User: This site mixes a helix, strands and loops, with oily side chains lying among polar and charged groups. How can a nanobody pay for stripping the water from such a surface?

The target is a UPF0033 domain-containing protein from Gammaproteobacteria: MKDKSLKIDVRKLPCPLPLLKMKQALNKAEEGDKIVVLATDPASQRDFRSFITQTNHLLTVKKVGNEFHFTVIKQS

The starting nanobody is: QVQLVESGGSLVQPGGSLRLSCAASGRTSRIAVTGWFRQAPGKEREFVAAINFIDETTNYADSAKGRFTLSRDNTKNTVYLQMNSLKPDDTAVYYCAAARTAGEILLESDVDYWGQGTQVTVSS

Co-folded model of the target and the binder:
């Protein structure tokens, strides 16, 4: 399966918009697709983890400057 | 679920080397990070090293840098911790740990699956 990559910019957006946009991208994604989400709201780490642990998807986060860069892998 | 089985713990002399293995089985596709913690007698469990499966980066505690190397054999769902230049202070039960989500570091509170532990004793 060929990976697809999508970048979603939600910097300067407050909760719950980063999570909602990530969910929308996941709904359209296919198995193995990579979704990169750029956020600045610190609450996004807790929000994304809380949601992802209820799914089969994978999540990692990296802090880049004052931003959080999440990578989500779609898995069913 | 996911089961983690450690192996390789042993008695070794100071300056010696050991390789620990952590074999994962079950629904391993949900694992984003695997790593190692250790707990010495009378101390709290502390982070040693972790490998992030999504970006393939590794992270080491300061006490492990330069002496321990974490590697992965994805075909066997196995993570290895190569420990060199062992010191008496490294004596501990070493636990394999896995989490379904990864941050910049692997926090104990984020661990979803633990192994039973393997004893490493460094003594002359």
């Amino acid at each position: 399966m060929k990976d697809k990559s999508l970048k979603i910019d939600v910097r300067k957006l407050p909760c719950p918009l980063p999570l909602l946009k990530m969910k929308q991208a996941l709904n359209k994604a296919e198995e193995g697709d990579k979704i990169v989400v750029l956020a600045t709201d610190p609450a996004s780490q807790r929000d994304f983890r809380s949601f992802i642990t209820q799914t089969n998807h994978l999540l990692t986060v990296k802090k880049v400057g004052n931003e959080f860069h999440f990578t989500v892998i779609k898995q069913s | 679920q996911v089961q983690l089985v450690e192996s390789g713990g042993s008695l070794v002399q100071p300056g010696g080397s050991l390789r620990l293995s952590c074999a994962a089985s079950g629904r391993t596709s949900r694992i984003a990070v695997t790593g190692w913690f250790r707990q010495a007698p009378g101390k709290e469990r502390e982070f040693v090293a972790a490998i992030n499966f999504i970006d393939e980066t590794t992270n080491y505690a300061d006490s492990a840098k330069g002496r321990f190397t974490l590697s992965r054999d994805n075909t066997k769902n196995t993570v290895y911790l190569q420990m060199n230049s062992l010191k008496p202070d490294d004596t501990a039960v070493y636990y394999c740990a896995a989490a379904r989500t990864a941050g910049e570091i692997l926090l104990e509170s984020d661990v979803d699956y633990w192994g039973q532990g393997t004893q490493v004793t460094v003594s002359s």

Model: It has to fit the oily patches and supply partners for the polar groups it buries. Everything said here about structure and binding comes from computational prediction, not measurement. Numbering is sequential along each chain, and each variant is built on and compared with the current lead, initially your starting nanobody.

User: In the binder's CDR3, A102 forms backbone hydrogen bonds with the backbone of target strand residues L59 and V61. Is A102S positive, negative or null for affinity?

Model: Null, most likely. Serine keeps that pairing, and its backbone adds a hydrogen bond to target T60, without a clear predicted benefit.

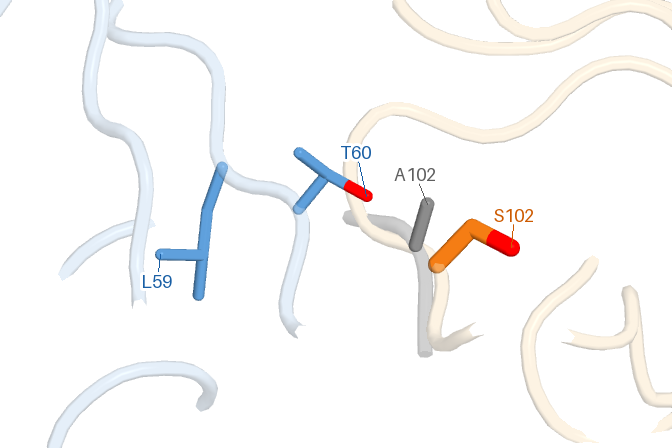
A102S near target L59 and T60, with the old side chain gray, the new one orange and target residues blue. Throughout, dashed lines are the polar contacts of just the one model drawn; only those that persist from model to model count as bonds in the text.

User: I54, in CDR2, rests against target L58, L59, T60, T71 and I73. Is binding weaker or stronger with I54W?

Model: Weaker, by prediction, and no reliable pose emerges. Tryptophan may be too bulky for this patch of strands.

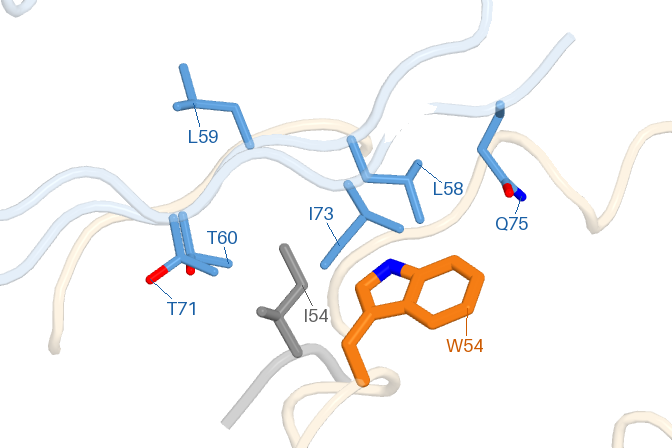
I54W near target L58, T60, T71 and I73.

User: What does A102S/S109G do to binding? A102 pairs with the target strand, while S109, also in CDR3, has no lasting contact.

Model: It leaves predicted binding about unchanged. The pose is uncertain, however, so no structural explanation is safe.

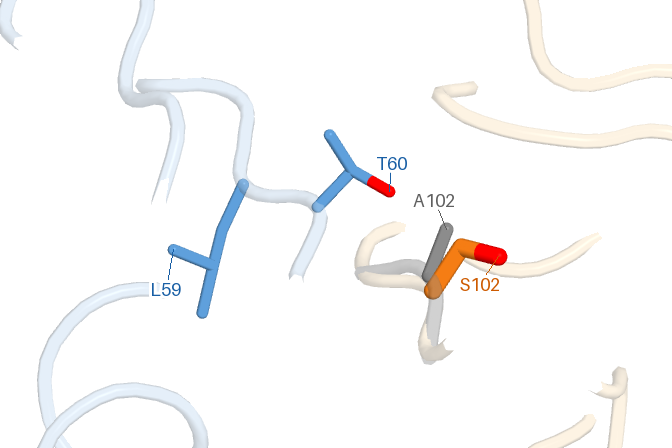
A102S near target L59 and T60.

User: E104, in CDR3, lies against target K63 and hydrogen-bonds to its backbone. Will the target be bound less tightly after E104V?

Model: Yes, less tightly, the prediction says, with no dependable pose. Valine's side chain cannot hydrogen-bond and probably suits the lysine-rich surroundings less well.

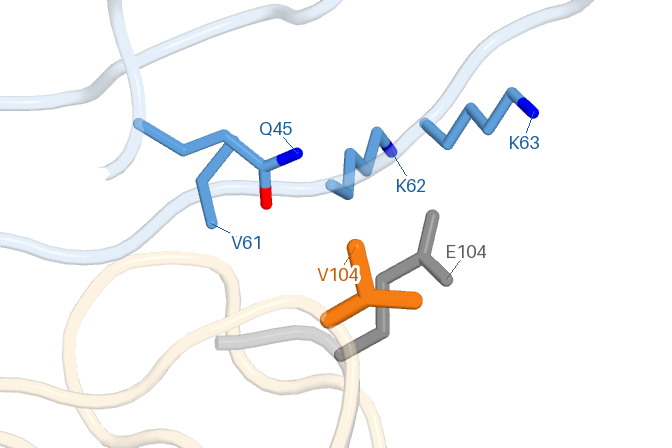
E104V near target V61, K62 and K63.

User: Should I prioritize A102G, at the alanine that pairs with target L59 and V61?

Model: Yes, predicted binding rises, and this becomes the current lead. Glycine keeps the pairing and adds a backbone hydrogen bond to target T60. Serine did that too, so the contacts don't explain the gain.

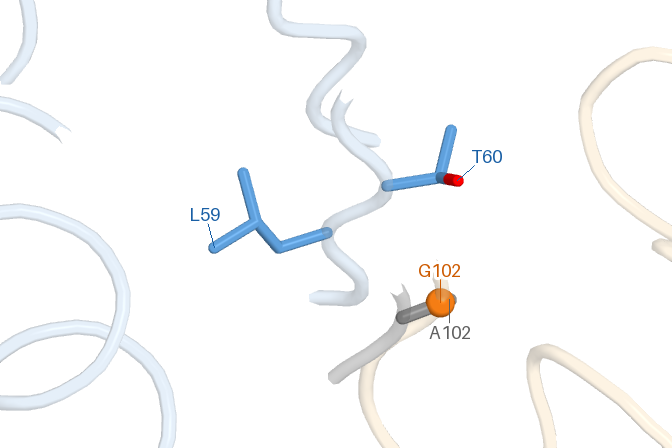
A102G near target L59 and T60.

User: D55, in CDR2, has no steady hold on the target. How does D55L affect affinity?

Model: Predicted affinity increases, so the current lead now carries D55L/A102G. Leucine settles against target T60, plausibly turning an idle charge into useful packing. Other contacts shift as well: binder A32 reaches target L58, for example, while binder N52 loses its hydrogen bond to T60.

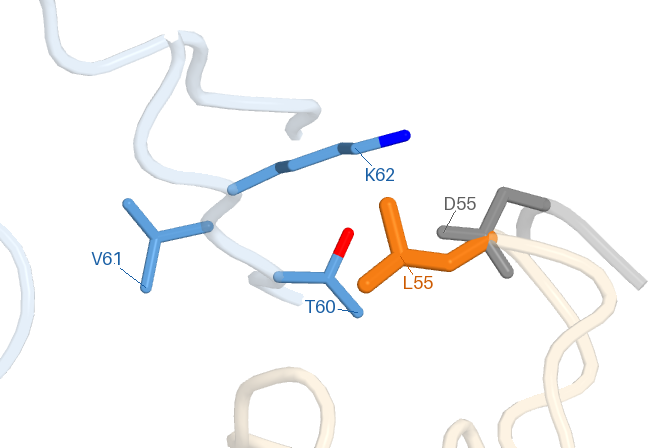
D55L near target T60, V61 and K62.

User: R100, in CDR3, hydrogen-bonds to the backbone of target I52, T53 and T55, leans on L58 and pairs its backbone with L59. Rate R100V for affinity.

Model: Negative, most likely. Valine only grazes target L59, and binder R30 loses its grip on target N56. Arginine's reach and multiple hydrogen-bond donors probably suit the backbone carbonyls where the helix ends.

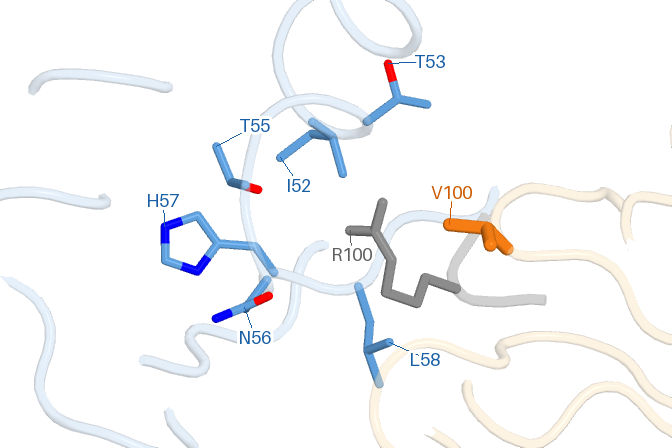
R100V near target I52, T53, T55 and L58.

User: Is binding weaker or stronger with R100T, replacing that same arginine at the helix end?

Model: Much weaker, by prediction, with no trustworthy pose. Threonine is polar but presumably too short to rebuild that network. Why it fares worse than valine is unclear.

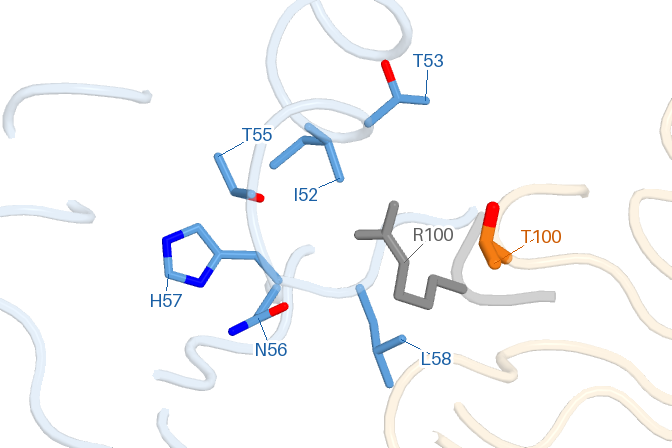
R100T near target I52, T53, T55 and L58.

User: D110, in CDR3, began in a salt bridge with target helix residue R49 but only brushes it in the current lead. What does D110I do?

Model: It is expected to impair binding. Isoleucine packs against R49, but binder A32 loses target L58 and binder R100 loses its bond to target I52. A negative charge near R49 may help even without close contact.

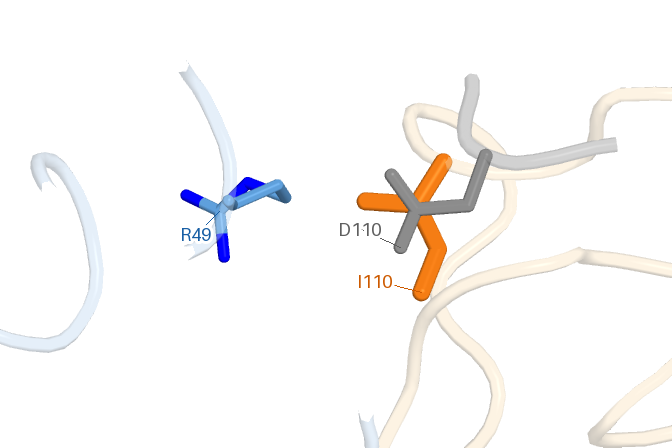
D110I near target R49.

User: S29, in CDR1, skims target L58 and Q75. Will the target be bound less tightly after S29G?

Model: No, about equally tightly in the prediction. Glycine skims the same residues, and binder R27 gains a hydrogen bond to the backbone of target S76. The serine side chain seems to contribute little.

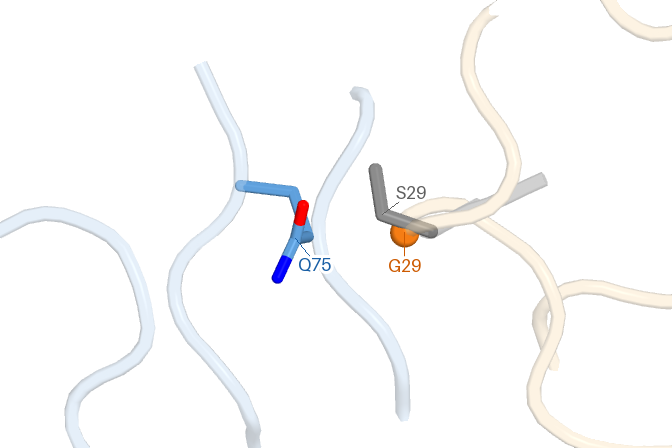
S29G near target Q75.

User: Binder L55 sits against target T60. Should I prioritize L55Y?

Model: No, predicted binding falls. Tyrosine reaches target K62 as well as T60, and some hydrogen bonds appear elsewhere, but binder R30 and A32 lose their packing on target N56 and L58. The larger ring may nudge the nanobody off its seat.

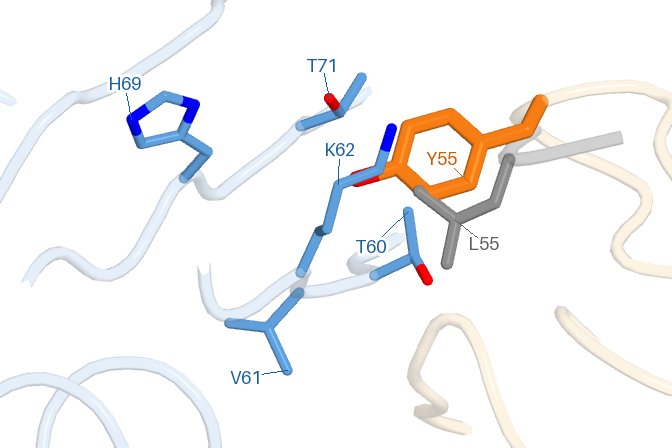
L55Y near target T60 and K62.

User: Evaluate D110P, at the aspartate that brushes target R49.

Model: Predicted affinity drops sharply. Proline makes no steady target contact, though binder N52 and G102 gain hydrogen bonds to target T60. Like isoleucine it removes the charge, and it may also distort CDR3.

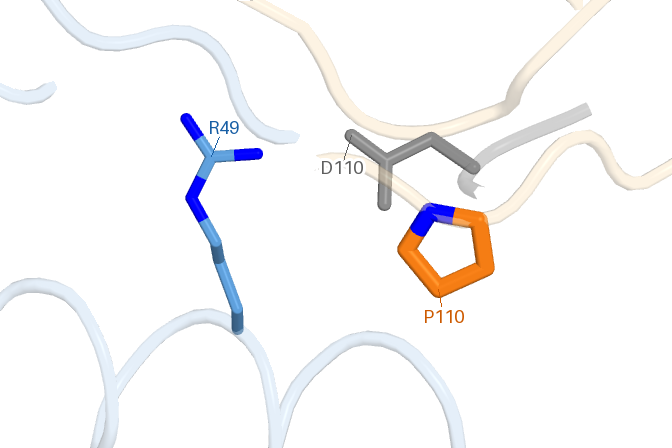
D110P near target R49.

User: R30, in CDR1, lies against target loop residue N56 and hydrogen-bonds to it and to the backbone of S76. Is R30S positive, negative or null for affinity?

Model: Negative, most likely. Serine gives up those contacts and just grazes target L58. Binder R27 picks up the S76 bond, but that apparently cannot make up for losing N56.

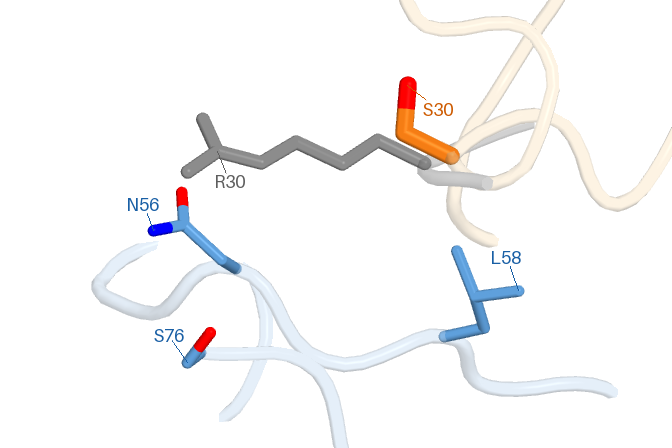
R30S near target N56, L58 and S76.

User: In CDR3, T101 touches target L59, and G102 pairs with the backbone of L59 and V61. Is binding weaker or stronger with T101I/G102S?

Model: Much stronger, by prediction, and both replacements join the current lead. I101 packs against target R49, I52, T53 and L59, while S102 keeps the pairing and bonds through its backbone to T60. Binder N52 regains its bond to T60, and binder E104 extends the backbone pairing at V61. Filling the space between helix and strand is a plausible cause, but the replacements came together, so neither can take the credit alone.

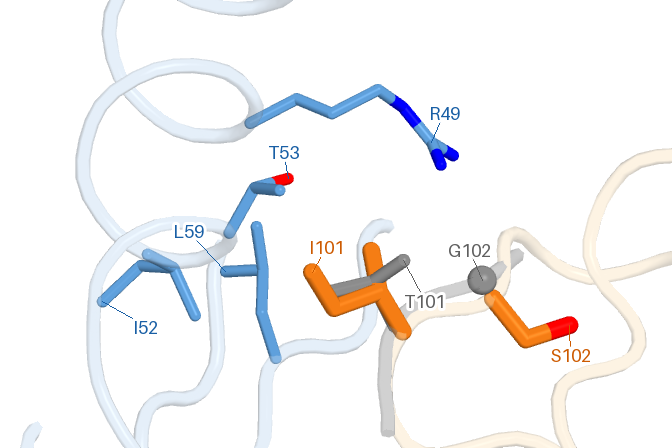
T101I/G102S near target R49, I52, T53 and L59.

User: Binder S29 still only skims target L58 and Q75. What does S29L do to binding?

Model: It leaves predicted binding essentially unchanged. Leucine makes the same glancing contacts. Together with the glycine result, this suggests a tolerant position at the rim.

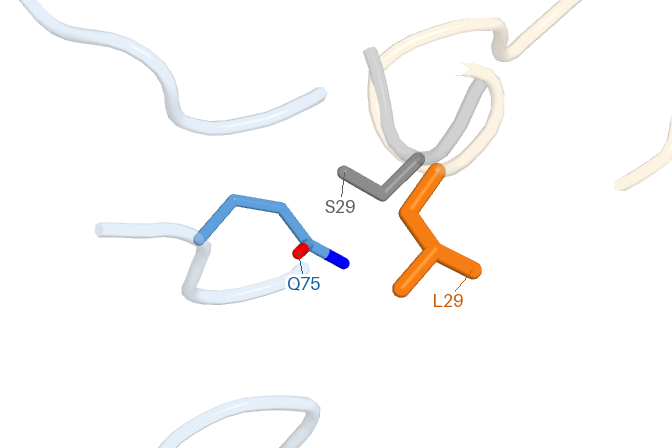
S29L near target Q75.

User: Binder I101 nestles among target R49, I52, T53 and L59. Will the target be bound less tightly after I101Y?

Model: Yes, it is predicted to be held less tightly. Tyrosine keeps R49 and L59 but trades I52 and T53 for V61, and binder R100 loses its bonds to the backbone of target I52 and H57. The ring probably fits poorly against the helix.

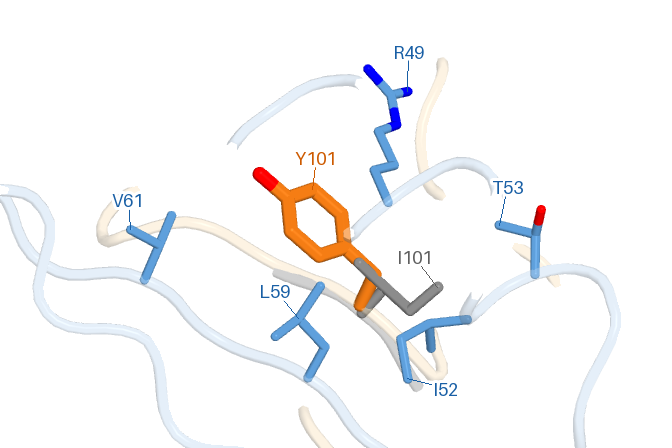
I101Y near target R49, I52, L59 and V61.

User: Should I prioritize I101E, at that same spot between the target's helix and strand?

Model: No, predicted binding falls steeply, and no credible pose is found. Although target R49 is close, burying a carboxylate beside I52 and L59 is probably too costly.

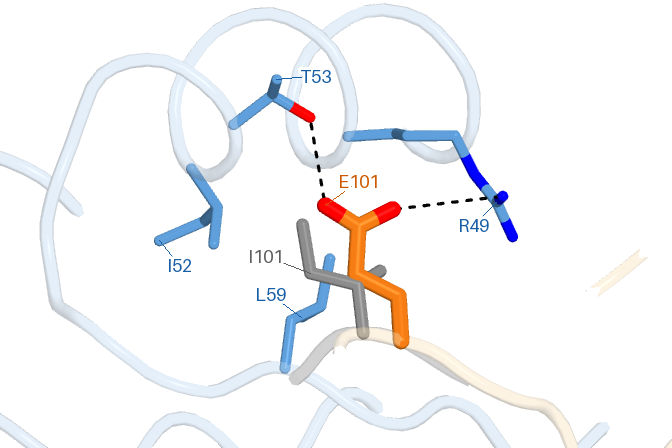
I101E near target R49, I52, T53 and L59.

User: Binder I54 covers target L58, T60, T71 and I73. Binder R100 bonds to the backbone of target I52, T53, T55, H57 and L59, and packs against H57 and L58. Evaluate I54Q/R100Y.

Model: Predicted affinity decreases greatly, with no reliable pose. Glutamine brings polarity to a largely oily patch, and tyrosine lacks arginine's array of donors. Either or both could be responsible.

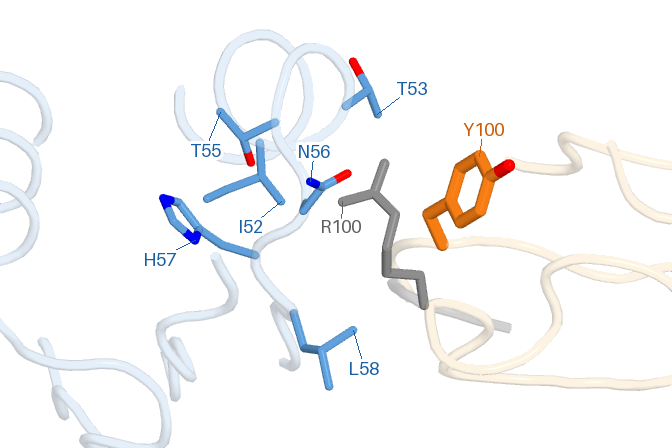
R100Y near target I52, T53, T55 and H57.

User: Which design comes out best overall?

Model: The one differing from the start by D55L/T101I/A102S. It is predicted to bind far better than the starting nanobody, with a confidently modelled interface.

Its sequence is: QVQLVESGGSLVQPGGSLRLSCAASGRTSRIAVTGWFRQAPGKEREFVAAINFILETTNYADSAKGRFTLSRDNTKNTVYLQMNSLKPDDTAVYYCAAARISGEILLESDVDYWGQGTQVTVSS

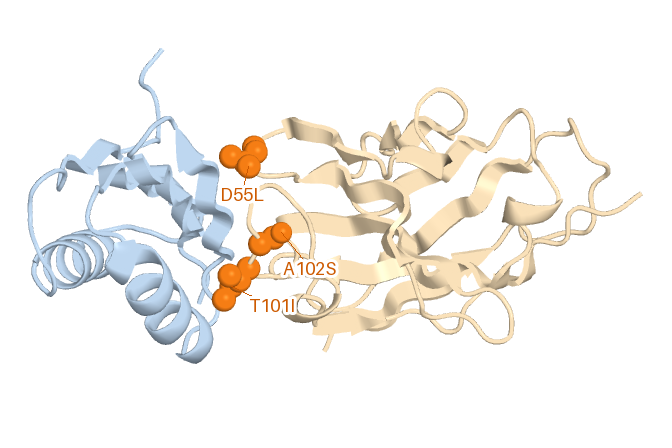
The final complex, with the target pale blue, the binder pale orange and side chains that differ from the start as orange spheres.

User: So what does this target want from a binder?

Model: The predictions favor a CDR3 that pairs its backbone with target L59 and V61, using a small residue at binder position 102. Beside it, they favor arginine at 100 for the backbone at the helix end, and isoleucine at 101 for the hollow lined by target R49, I52, T53 and L59. In CDR2 they favor aliphatic side chains, with I54 over target L58, T71 and I73, and L55 on T60.

Around that core, the predictions favor keeping binder R30 against target N56, E104 near the target's lysines, and D110, which forms a salt bridge with target R49 in the final model. Binder position 29 tolerates both small and larger residues. They argue against large aromatics at binder positions 54, 55 and 101, a negative charge at 101, short side chains at 30 or 100, and nonpolar replacements at 104 or 110, especially proline at 110.